# Side-chain replacements in an antibody Fv modelled against queuine tRNA-ribosyltransferase

A helical tyrosine, flanked by nonpolar side chains, is the landmark of this site on queuine tRNA-ribosyltransferase from Oscillospiraceae bacterium. An arginine-bearing loop adds a charged edge. The target sequence may represent only one domain of the enzyme.

Target: MPSRNARHGNLFTWNGIMNIMNAKYEKDPEPIDRHCGCPTCRSFSRAYIRHLFKAKEMLAMRLCVLHNLYFYNELMAKIRESIQNDSFDIFMESNVYRLGERI

Starting Fv: VH: QVQLQESGPGLVKPSETLSLTCTVSGYGFFFGHSWNWIRQPFGKGLEWMGYIDDDGDTYFNPSLKNRVTISRDTSKNQFSLKLSSVTAADTAVYYCARSLLDDIFDYWGQGTTVTVSS VL: DIQMTQSPSSLSASVGDRVTITCRASQDIFLFLNWYQQKPGKAPKLLIYYAEFLQSGVPSRFSGSGSGTDYTFTISSLQPEDIATYFCQQSWDDPLTFGGGTKLEIK

A model of the two together, with the target as the first chain:
């Protein structure tokens, strides 16, 4: 379980929780989450954000906060929609149990 | 849509253990959140006591670390506080609270007053 | 531990006034600073998170700013229902700590 999520590079994705400081992202040109519409994902790659953390730039923490807030709001919107459409159980089985896993 | 409600005895004798339970309704235990106890002595500021997260991991305020236990029962959507060896200094309003992203206390219970007195 | 020094400890102002409350952290907290409102007999309510973001349902007259160790909470035009105690809280490092509070009263 990540504590101090955004300030330590822990990022929520639809495939689970990543830590951007992991070496596997050093040259990764993809956004945090390919289908995320947040300002961070629209403009910056995993490699770039990781670089900012290594350089101790505060922009890194702001970019991560923006992404995590966007993800949370999107998740809550999808949960509300699934309840309205009487598909909450399906939504949970398809997605949400995986969201807490580290990748 | 999350609601938190504290419950437990309002009066505790010195040297005994204070025990409180927080019942969570709405979206219960869910990833990305931690479940906190925060207290406020009358007329004073807020003191964070500790949390238990969605994985069951705990962290306690070092000022209280030898006296605090926080636990959860996910089948009942509850988490609990035990504070051992209480004194009059532990008299306070006790709040349970959810922290979003471990950083932000976005939902609070109504608070319950616990008085430590003979 | 990160000490949060909040000032003033109390403040009296008129309806319509611009109100400013400050918090100073004992070290850089990198915008990990939240603001809460607590009305008498009630639990704190989140107003501002990450120094500058307005919580849903909070009136736009409330705002936050700052960086480093110095953070500011502002009510642009004080309303009667804003009588409360206001707290800052840092979330950069454990233990999480609160400022001492600012009790706001209407003249």
């Amino acid at each position: 379980m990540p504590s101090r999520n955004a300030r330590h590079g822990n990022l929520f994705t639809w495939n689970g929780i990543m830590n951007i400081m992991n070496a596997k992202y050093e040259k990764d040109p993809e956004p945090i989450d390919r289908h995320c519409g947040c300002p961070t994902c629209r403009s910056f790659s995993r490699a770039y954000i990781r670089h900012l953390f290594k350089a101790k730039e505060m922009l890194a923490m702001r970019l991560c906060v923006l992404h995590n807030l966007y993800f949370y709001n999107e998740l809550m919107a999808k949960i509300r929609e699934s309840i309205q459409n009487d598909s909450f159980d399906i939504f949970m089985e398809s997605n949400v149990y995986r969201l807490g896993e580290r990748i | 849509q999350v609601q938190l409600q504290e419950s437990g005895p309002g009066l505790v004798k010195p040297s005994e253990t204070l025990s409180l339970t927080c019942t969570v309704s709405g979206y219960g235990f869910f990833f990305g959140h931690s479940w906190n106890w925060i207290r406020q002595p009358f007329g004073k500021g807020l003191e964070w006591m500790g949390y238990i997260d969605d994985d069951g991991d705990t962290y306690f305020n070092p000022s209280l670390k030898n006296r605090v236990t926080i636990s959860r029962d996910t089948s009942k959507n509850q988490f609990s506080l035990k504070l051992s060896s209480v004194t009059a200094a532990d008299t306070a309003v006790y709040y349970c609270a959810r922290s979003l992203l471990d950083d932000i206390f976005d939902y609070w219970g109504q608070g319950t007053t616990v008085t430590v007195s003979s | 531990d990160i000490q949060m020094t909040q000032s003033p400890s109390s403040l009296s102002a008129s309806v319509g006034d611009r109100v400013t409350i400050t918090c100073r952290a004992s070290q850089d907290i990198f915008l990990f600073l939240n603001w809460y409102q607590q009305k008498p007999g009630k639990a704190p309510k989140l107003l501002i998170y990450y120094a500058e973001f307005l919580q849903s349902g909070v009136p736009s007259r409330f705002s936050g700013s700052g960086s480093g160790t110095d953070y500011t909470f502002t009510i642009s035009s004080l309303q009667p229902e804003d009588i409360a105690t206001y707290f800052c809280q840092q979330s950069w490092d454990d233990p999480l700590t609160f400022g001492g509070g600012t009790k706001l009263e209407i003249k």

All structures here are models, so every effect on binding is a prediction and not a measurement. The prefixes H: and L: mark the antibody's heavy and light chains, and unprefixed residues belong to the target. Numbering runs sequentially along each chain. Each variant is built from, and compared with, the best design so far.

## H:F31I/H:D57V

H:Phe31 in CDR-H1 lies against Phe12, Phe71, Leu75, Leu99 and Gly100, while H:Asp57 only grazes Met1. With both replaced, computed binding goes down. H:Ile31 retains just Phe12 and Leu99, and H:Val57 stays peripheral. Isoleucine probably cannot span this broad nonpolar patch as the ring does.

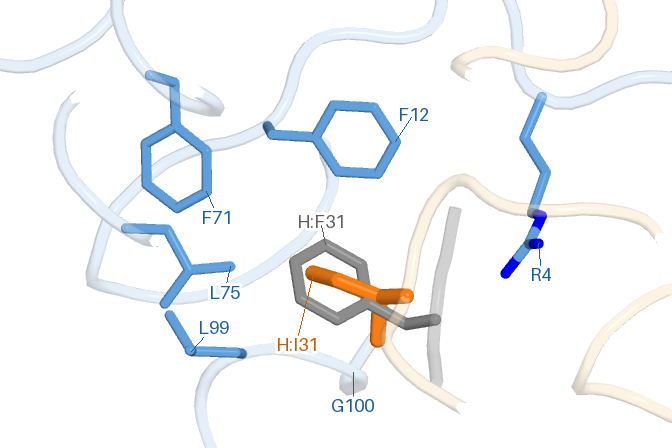
H:F31I near Phe12, Phe71, Leu75 and Leu99, with the old side chain gray, the new one orange and target residues blue. Only one of the repeated predictions is pictured each time, with dashes for its possible hydrogen bonds; the text counts only contacts that most of the models share.

## L:L31I/L:D93E

L:Leu31 in CDR-L1 rests against Arg62, and L:Asp93 has no stable partner. Predicted affinity is essentially unchanged, and the starting design stays. L:Ile31 meets the same arginine and L:Glu93 only brushes Arg7, so these conservative replacements add little.

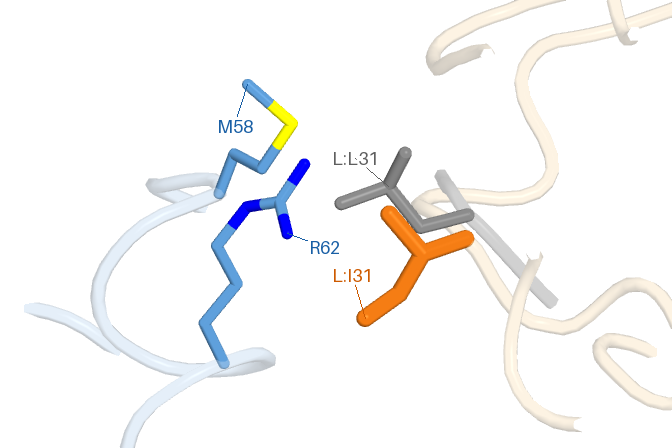
L:L31I beside Met58 and Arg62.

## H:F30V/L:Y50F

H:Phe30 touches Ile79 and Val96, and L:Tyr50 in CDR-L2 covers Val65 and Leu69. The pair of replacements is predicted to impair binding. No reliable complex emerges, so the cost of the smaller valine cannot be separated from that of losing the tyrosine hydroxyl.

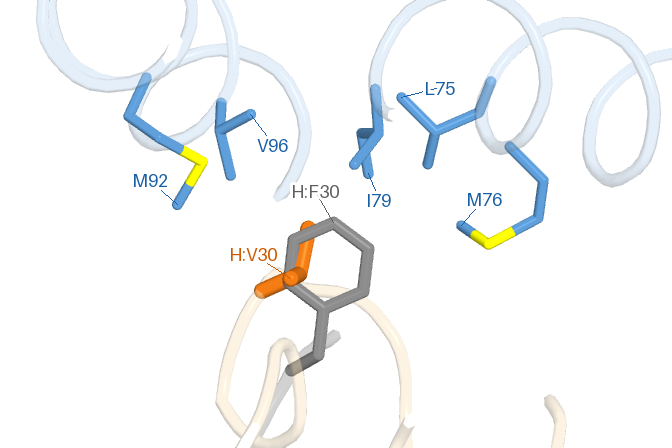
H:F30V near Ile79 and Val96.

## H:Y27F/H:D103G

H:Tyr27 sits against Ile79, Ile83 and Phe88, while H:Asp103 in CDR-H3 lightly touches Arg4 and Arg7. Predicted affinity is lower, and the binder's placement becomes uncertain. Glycine may loosen the loop and removes a negative charge near the arginines, but the missing tyrosine hydroxyl could also matter.

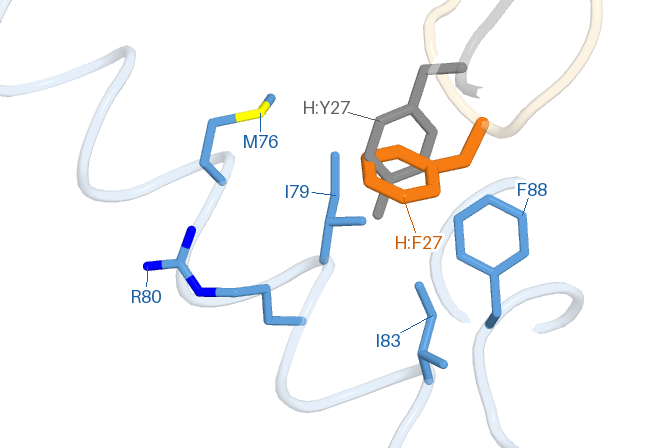
H:Y27F near Ile79, Ile83 and Phe88.

## H:Y27F/L:Y50D

The same replacement of H:Tyr27, beside Ile79, Ile83 and Phe88, now accompanies an aspartate in place of the ring covering Val65 and Leu69. Computed binding goes down, with no dependable model of the complex. A carboxylate is a poor chemical match for valine and leucine, although H:Y27F, shared with the previous variant, remains suspect too.

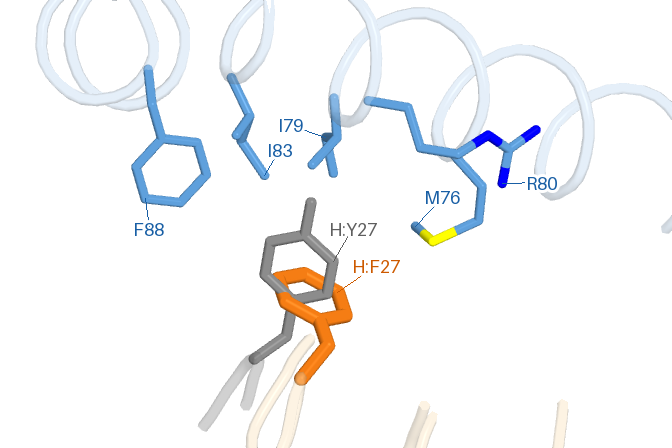
H:Y27F with Met76, Ile79, Arg80, Ile83 and Phe88.

## H:F30M/L:D94E

H:Phe30 contacts Ile79 and Val96, and L:Asp94 in CDR-L3 forms a salt bridge with Arg4. Computed binding holds about level, and neither replacement is kept. H:Met30 only skims Leu75, while L:Glu94 and L:Asp93 both pair with Arg7, which loses its hydrogen bond to the L:Ser91 backbone. Gains and losses may cancel.

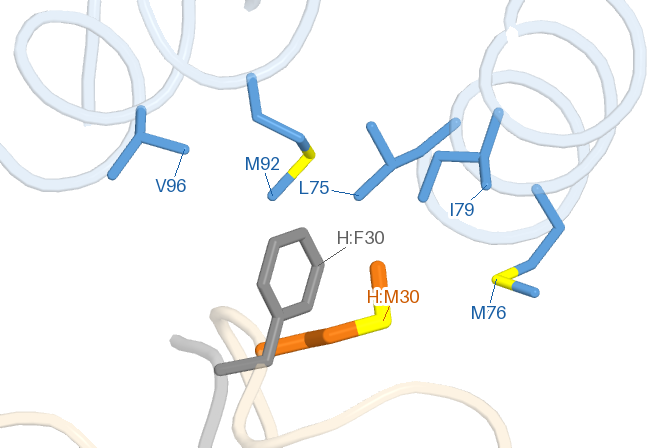
H:F30M near Leu75, Ile79 and Val96.

## L:L31I/L:A51I

L:Leu31 reaches only Arg62, and L:Ala51 makes no lasting contact. Placing isoleucine at both is predicted to improve binding, and this becomes the best design so far. L:Ile31 now lies against Met58, Met61, Arg62 and Val65, with L:Ile51 just reaching Met58 and Arg62. Because L:L31I gained no such contacts alongside L:D93E, the added bulk at L:51 may be bracing it against the helix.

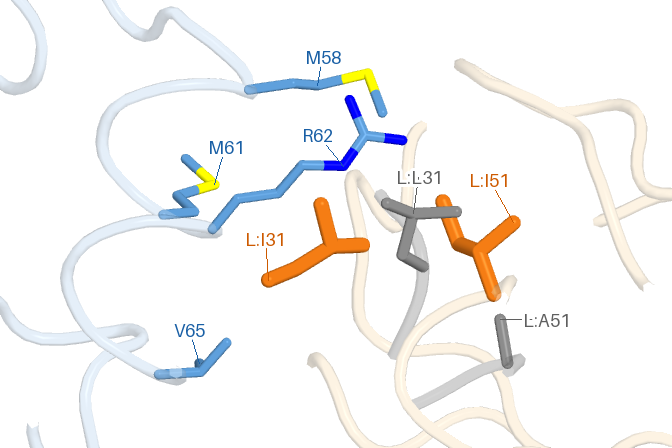
L:L31I/L:A51I beside Met58, Met61, Arg62 and Val65.

## H:D102L/L:I31F

H:Asp102 hydrogen-bonds to the backbone of Arg4, and L:Ile31 nestles among Met58, Met61, Arg62 and Val65. Predicted affinity is far lower, and the binder has no well-defined position. Leucine cannot make that hydrogen bond, and phenylalanine may crowd the helix; either could be responsible.

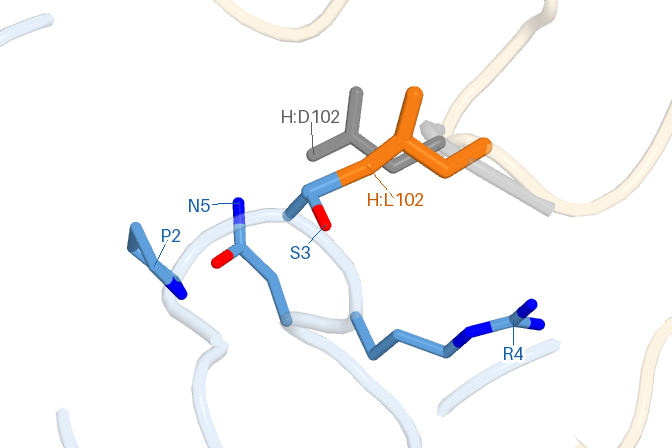
H:D102L near Pro2, Ser3, Arg4 and Asn5.

## H:F30I/L:E52D

In the current model H:Phe30 touches Ile79, Phe88 and Met92, while L:Glu52 forms a salt bridge with Arg62. Computed binding goes up, and both replacements are carried forward. H:Ile30 settles against Met76 and Ile79, L:Asp52 preserves the bridge, and L:Phe53 gains contact with Leu69, though H:Asp55 loses its bridge to Arg4. The more compact side chains may seat the loops better, but the contacts do not show which matters.

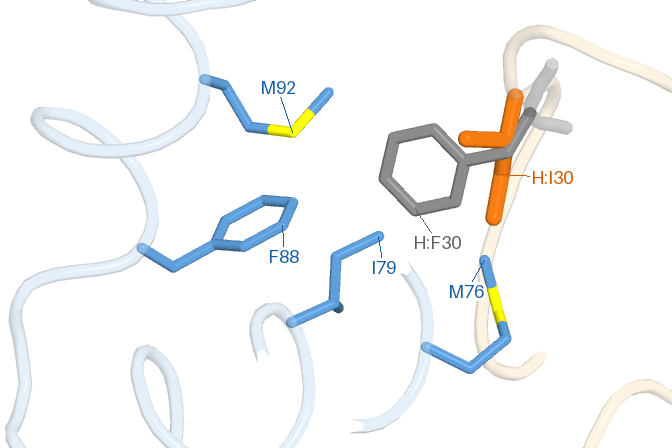
H:F30I among Met76, Ile79, Phe88 and Met92.

## H:L100M/L:F32Q

H:Leu100 leans on Tyr72, and L:Phe32 lies against Arg7 and Met61. This variant is predicted to impair binding severely. H:Met100 still meets Tyr72, but L:Gln32 only grazes Met61 and Val65, and its neighbours L:Phe30 and L:Ile31 lose Met61 and Val65, respectively. Removing the ring likely unsettles CDR-L1, although the methionine is not tested alone.

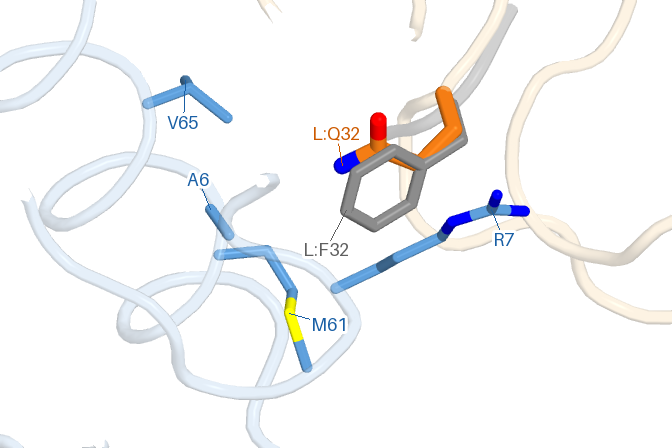
L:F32Q near Arg7, Met61 and Val65.

## H:D103G/L:I31L

H:Asp103 now hydrogen-bonds to Asn5 and rests against it, while L:Ile31 contacts Met58, Met61, Arg62 and Val65. Computed binding goes down sharply. The binder shifts, leaving H:Gly103 weakly touching Ser3 and L:Leu31 weakly touching Arg62. Losing a polar anchor and a nonpolar fit together probably outweighs the contacts gained elsewhere.

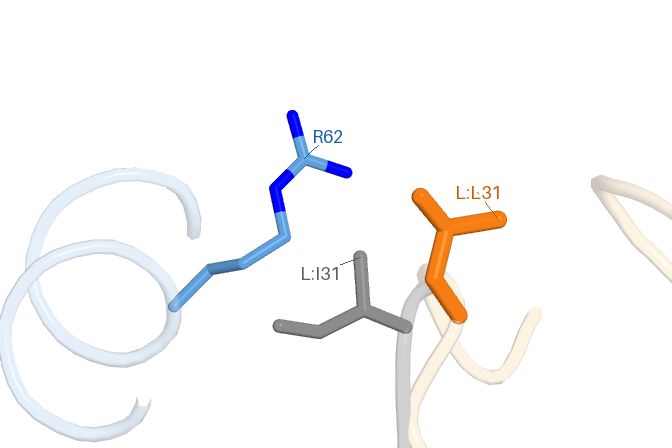
L:I31L beside Arg62, with the old binder laid onto the new pose.

## H:D102E/L:Y50R

H:Asp102 hydrogen-bonds to Ser3 and the Arg4 backbone and pairs with the Arg4 side chain; L:Tyr50 covers Val65 and Leu69. Predicted affinity is much lower, and no trustworthy arrangement is found. Glutamate keeps the charge but may overshoot those partners, while arginine brings charge to a nonpolar surface. Both explanations remain open.

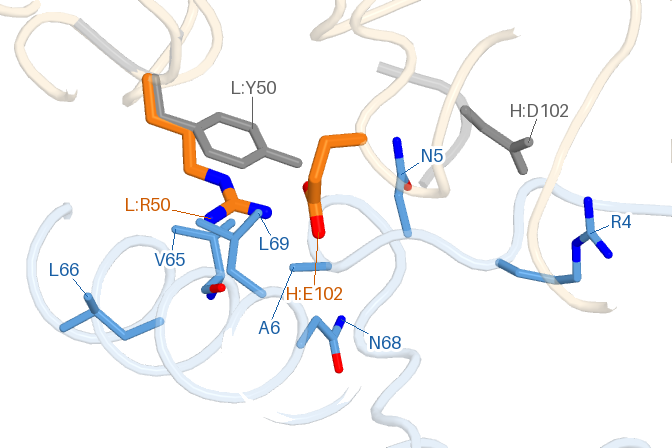
H:D102E/L:Y50R near Arg4, Asn5, Val65 and Leu69, with the variant laid onto the earlier design's pose.

## H:G32L/H:L100I

H:Gly32 has no steady contact, and H:Leu100 rests on Tyr72. Predicted affinity is higher for this variant, which becomes the best design so far. H:Leu32 reaches Phe12, Phe71 and Tyr72, while H:Ile100 keeps the existing tyrosine contact. Filling empty space beside these aromatic rings is the likeliest source of the gain, though the replacements are not separated.

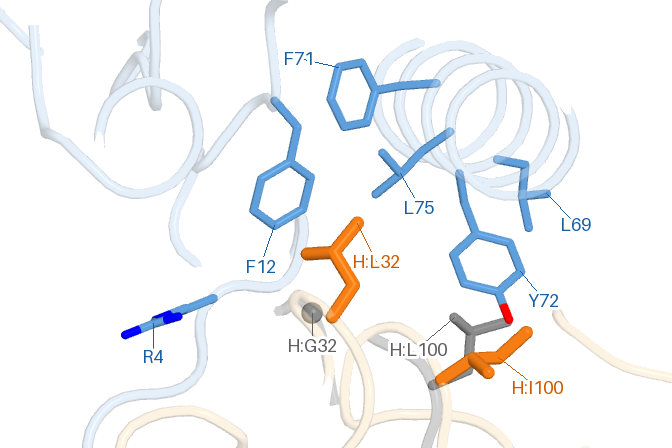
H:G32L/H:L100I beside Phe12, Phe71 and Tyr72.

## H:L32G/L:F30G

Glycines replace H:Leu32, which contacts Phe12, Phe71 and Tyr72, and L:Phe30, which contacts Met61. Computed binding goes down steeply. H:Gly32 leaves the aromatic cluster unattended, and L:Gly30 scarcely reaches Met61. The result fits a role for the leucine, but the lost light-chain ring may contribute substantially.

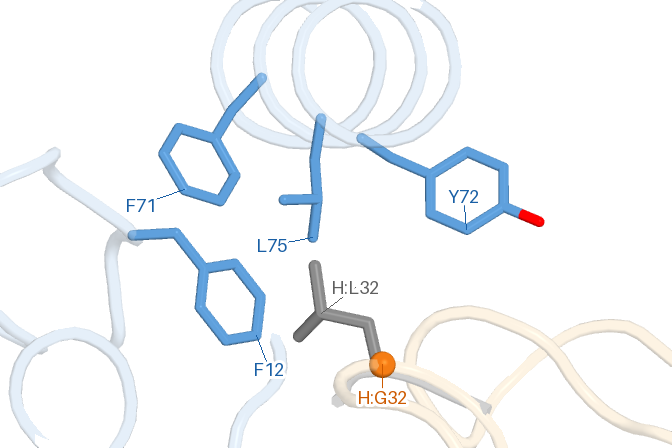
H:L32G near Phe12, Phe71, Tyr72 and Leu75.

## H:D55N/L:D93E

H:Asp55 in CDR-H2 is again bridged to Arg4 in the current model, and L:Asp93 brushes Arg7. The replacements make little difference to predicted affinity and are not adopted. H:Asn55 gives up the salt bridge, and L:Glu93 stays marginal. That bridge appears dispensable, perhaps because other aspartates lie near Arg4.

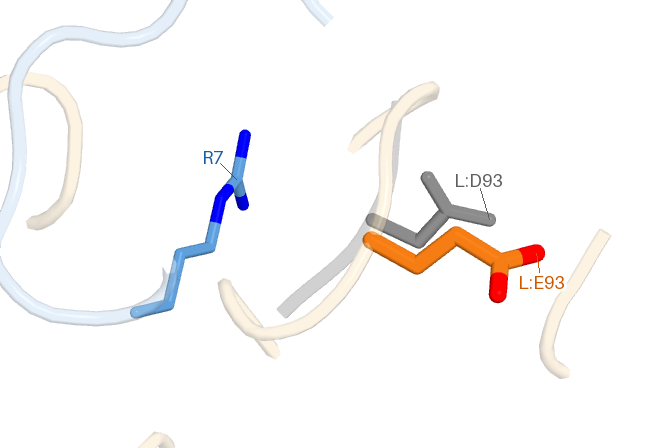
L:D93E beside Arg7.

## H:L32Y/L:W92Q

H:Leu32 sits against Phe12, Phe71 and Tyr72. L:Trp92 lies against Arg7 and Met61, and its backbone hydrogen-bonds to Arg7. Together, the replacements are predicted to impair binding. H:Tyr32 adds Leu75, but neighbouring H:Phe31 trades Phe12 and Gly100 for Leu75 and Met92, while L:Gln92 retains only the backbone bond. Crowding in CDR-H1, loss of the indole surface, or both could explain the decline.

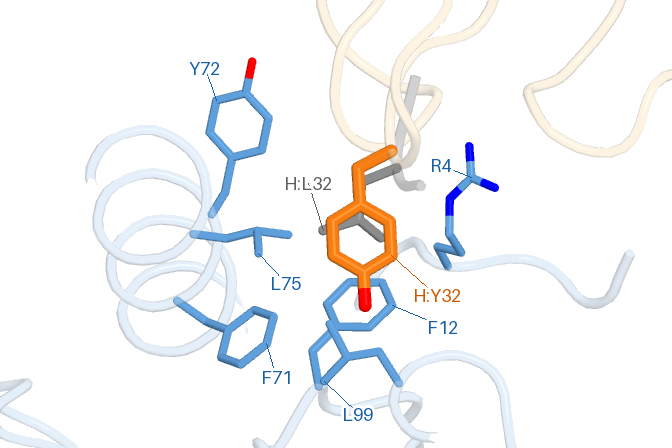
H:L32Y among Phe12, Phe71, Tyr72 and Leu75.

## H:Y59S/L:F53L

H:Tyr59 touches Met1, and L:Phe53 spans Arg62, Leu66 and Leu69. Computed binding stays roughly where it was, so the best design so far stands. H:Ser59 loses the methionine, and L:Leu53 makes only slight contact with Leu69. These rings apparently contribute less than their contacts suggest.

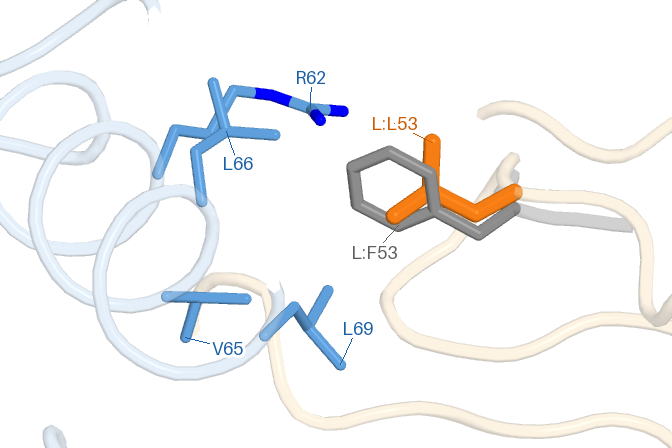
L:F53L near Arg62, Leu66 and Leu69.

## H:L101H/L:Y50W

H:Leu101 contacts Phe12, Asn68 and Leu69, and L:Tyr50 covers Val65 and Leu69. Predicted affinity is far lower. H:His101 keeps Asn68 and meets Tyr72 but loses Phe12 and Leu69, and H:Asp103 lets go of Asn5. L:Trp50 retains the tyrosine's partners. A polar ring in the leucine's place may disturb CDR-H3, though the bulkier tryptophan could share the blame.

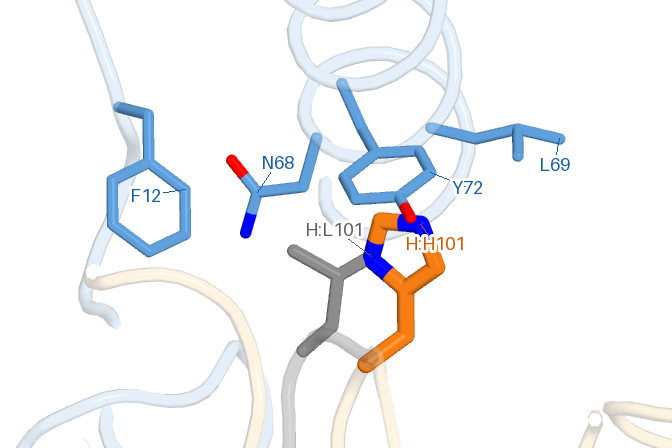
H:L101H near Phe12, Asn68, Leu69 and Tyr72.

## The resulting design

The best design overall is the one obtained with H:G32L/H:L100I, which also carries L:L31I/L:A51I and H:F30I/L:E52D. Its predicted affinity is far higher than that of the starting Fv, and its interface is modelled with confidence.

Final Fv: VH: QVQLQESGPGLVKPSETLSLTCTVSGYGFIFLHSWNWIRQPFGKGLEWMGYIDDDGDTYFNPSLKNRVTISRDTSKNQFSLKLSSVTAADTAVYYCARSILDDIFDYWGQGTTVTVSS VL: DIQMTQSPSSLSASVGDRVTITCRASQDIFIFLNWYQQKPGKAPKLLIYYIDFLQSGVPSRFSGSGSGTDYTFTISSLQPEDIATYFCQQSWDDPLTFGGGTKLEIK

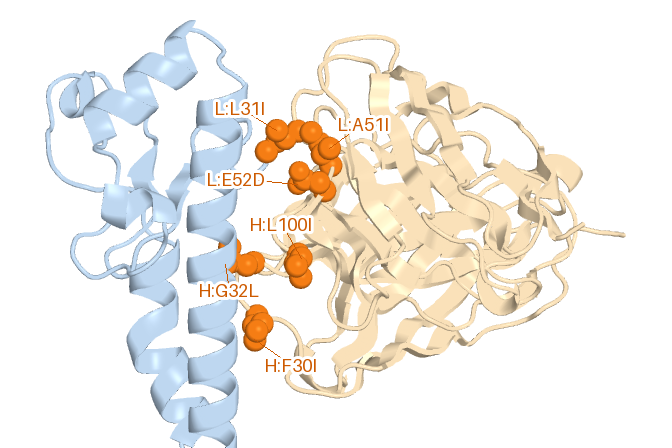
The whole final complex, with the target pale blue, the binder pale orange and side chains that differ from the start as orange spheres.

## What the predictions favor at this site

Around Phe12, Phe71 and Tyr72, the predictions favor close nonpolar contact: phenylalanine at H:31, leucine at H:32 and H:101, and isoleucine at H:100, with H:His33 hydrogen-bonding to Tyr72. Isoleucine at H:30 and tyrosine at H:27 extend this surface toward Met92, Ile79 and Ile83.

Along the helix from Met58 to Leu69, they favor isoleucines at L:31 and L:51 together, aromatic rings at L:30, L:32 and L:92, tyrosine at L:50, and aspartate at L:52 opposite Arg62. The loop from Ser3 to Arg7 is best served by aspartates at H:102 and H:103 and by backbone hydrogen bonds from L:91 and L:92. Positions H:55, H:59, L:53, L:93 and L:94 appear more tolerant.

The predictions argue against exchanging central nonpolar side chains for glycine or polar residues, enlarging those that already fit, and altering the CDR-H3 aspartates or L:Tyr50. Since every variant carries paired replacements, these preferences are firmer for the combinations than for any single position.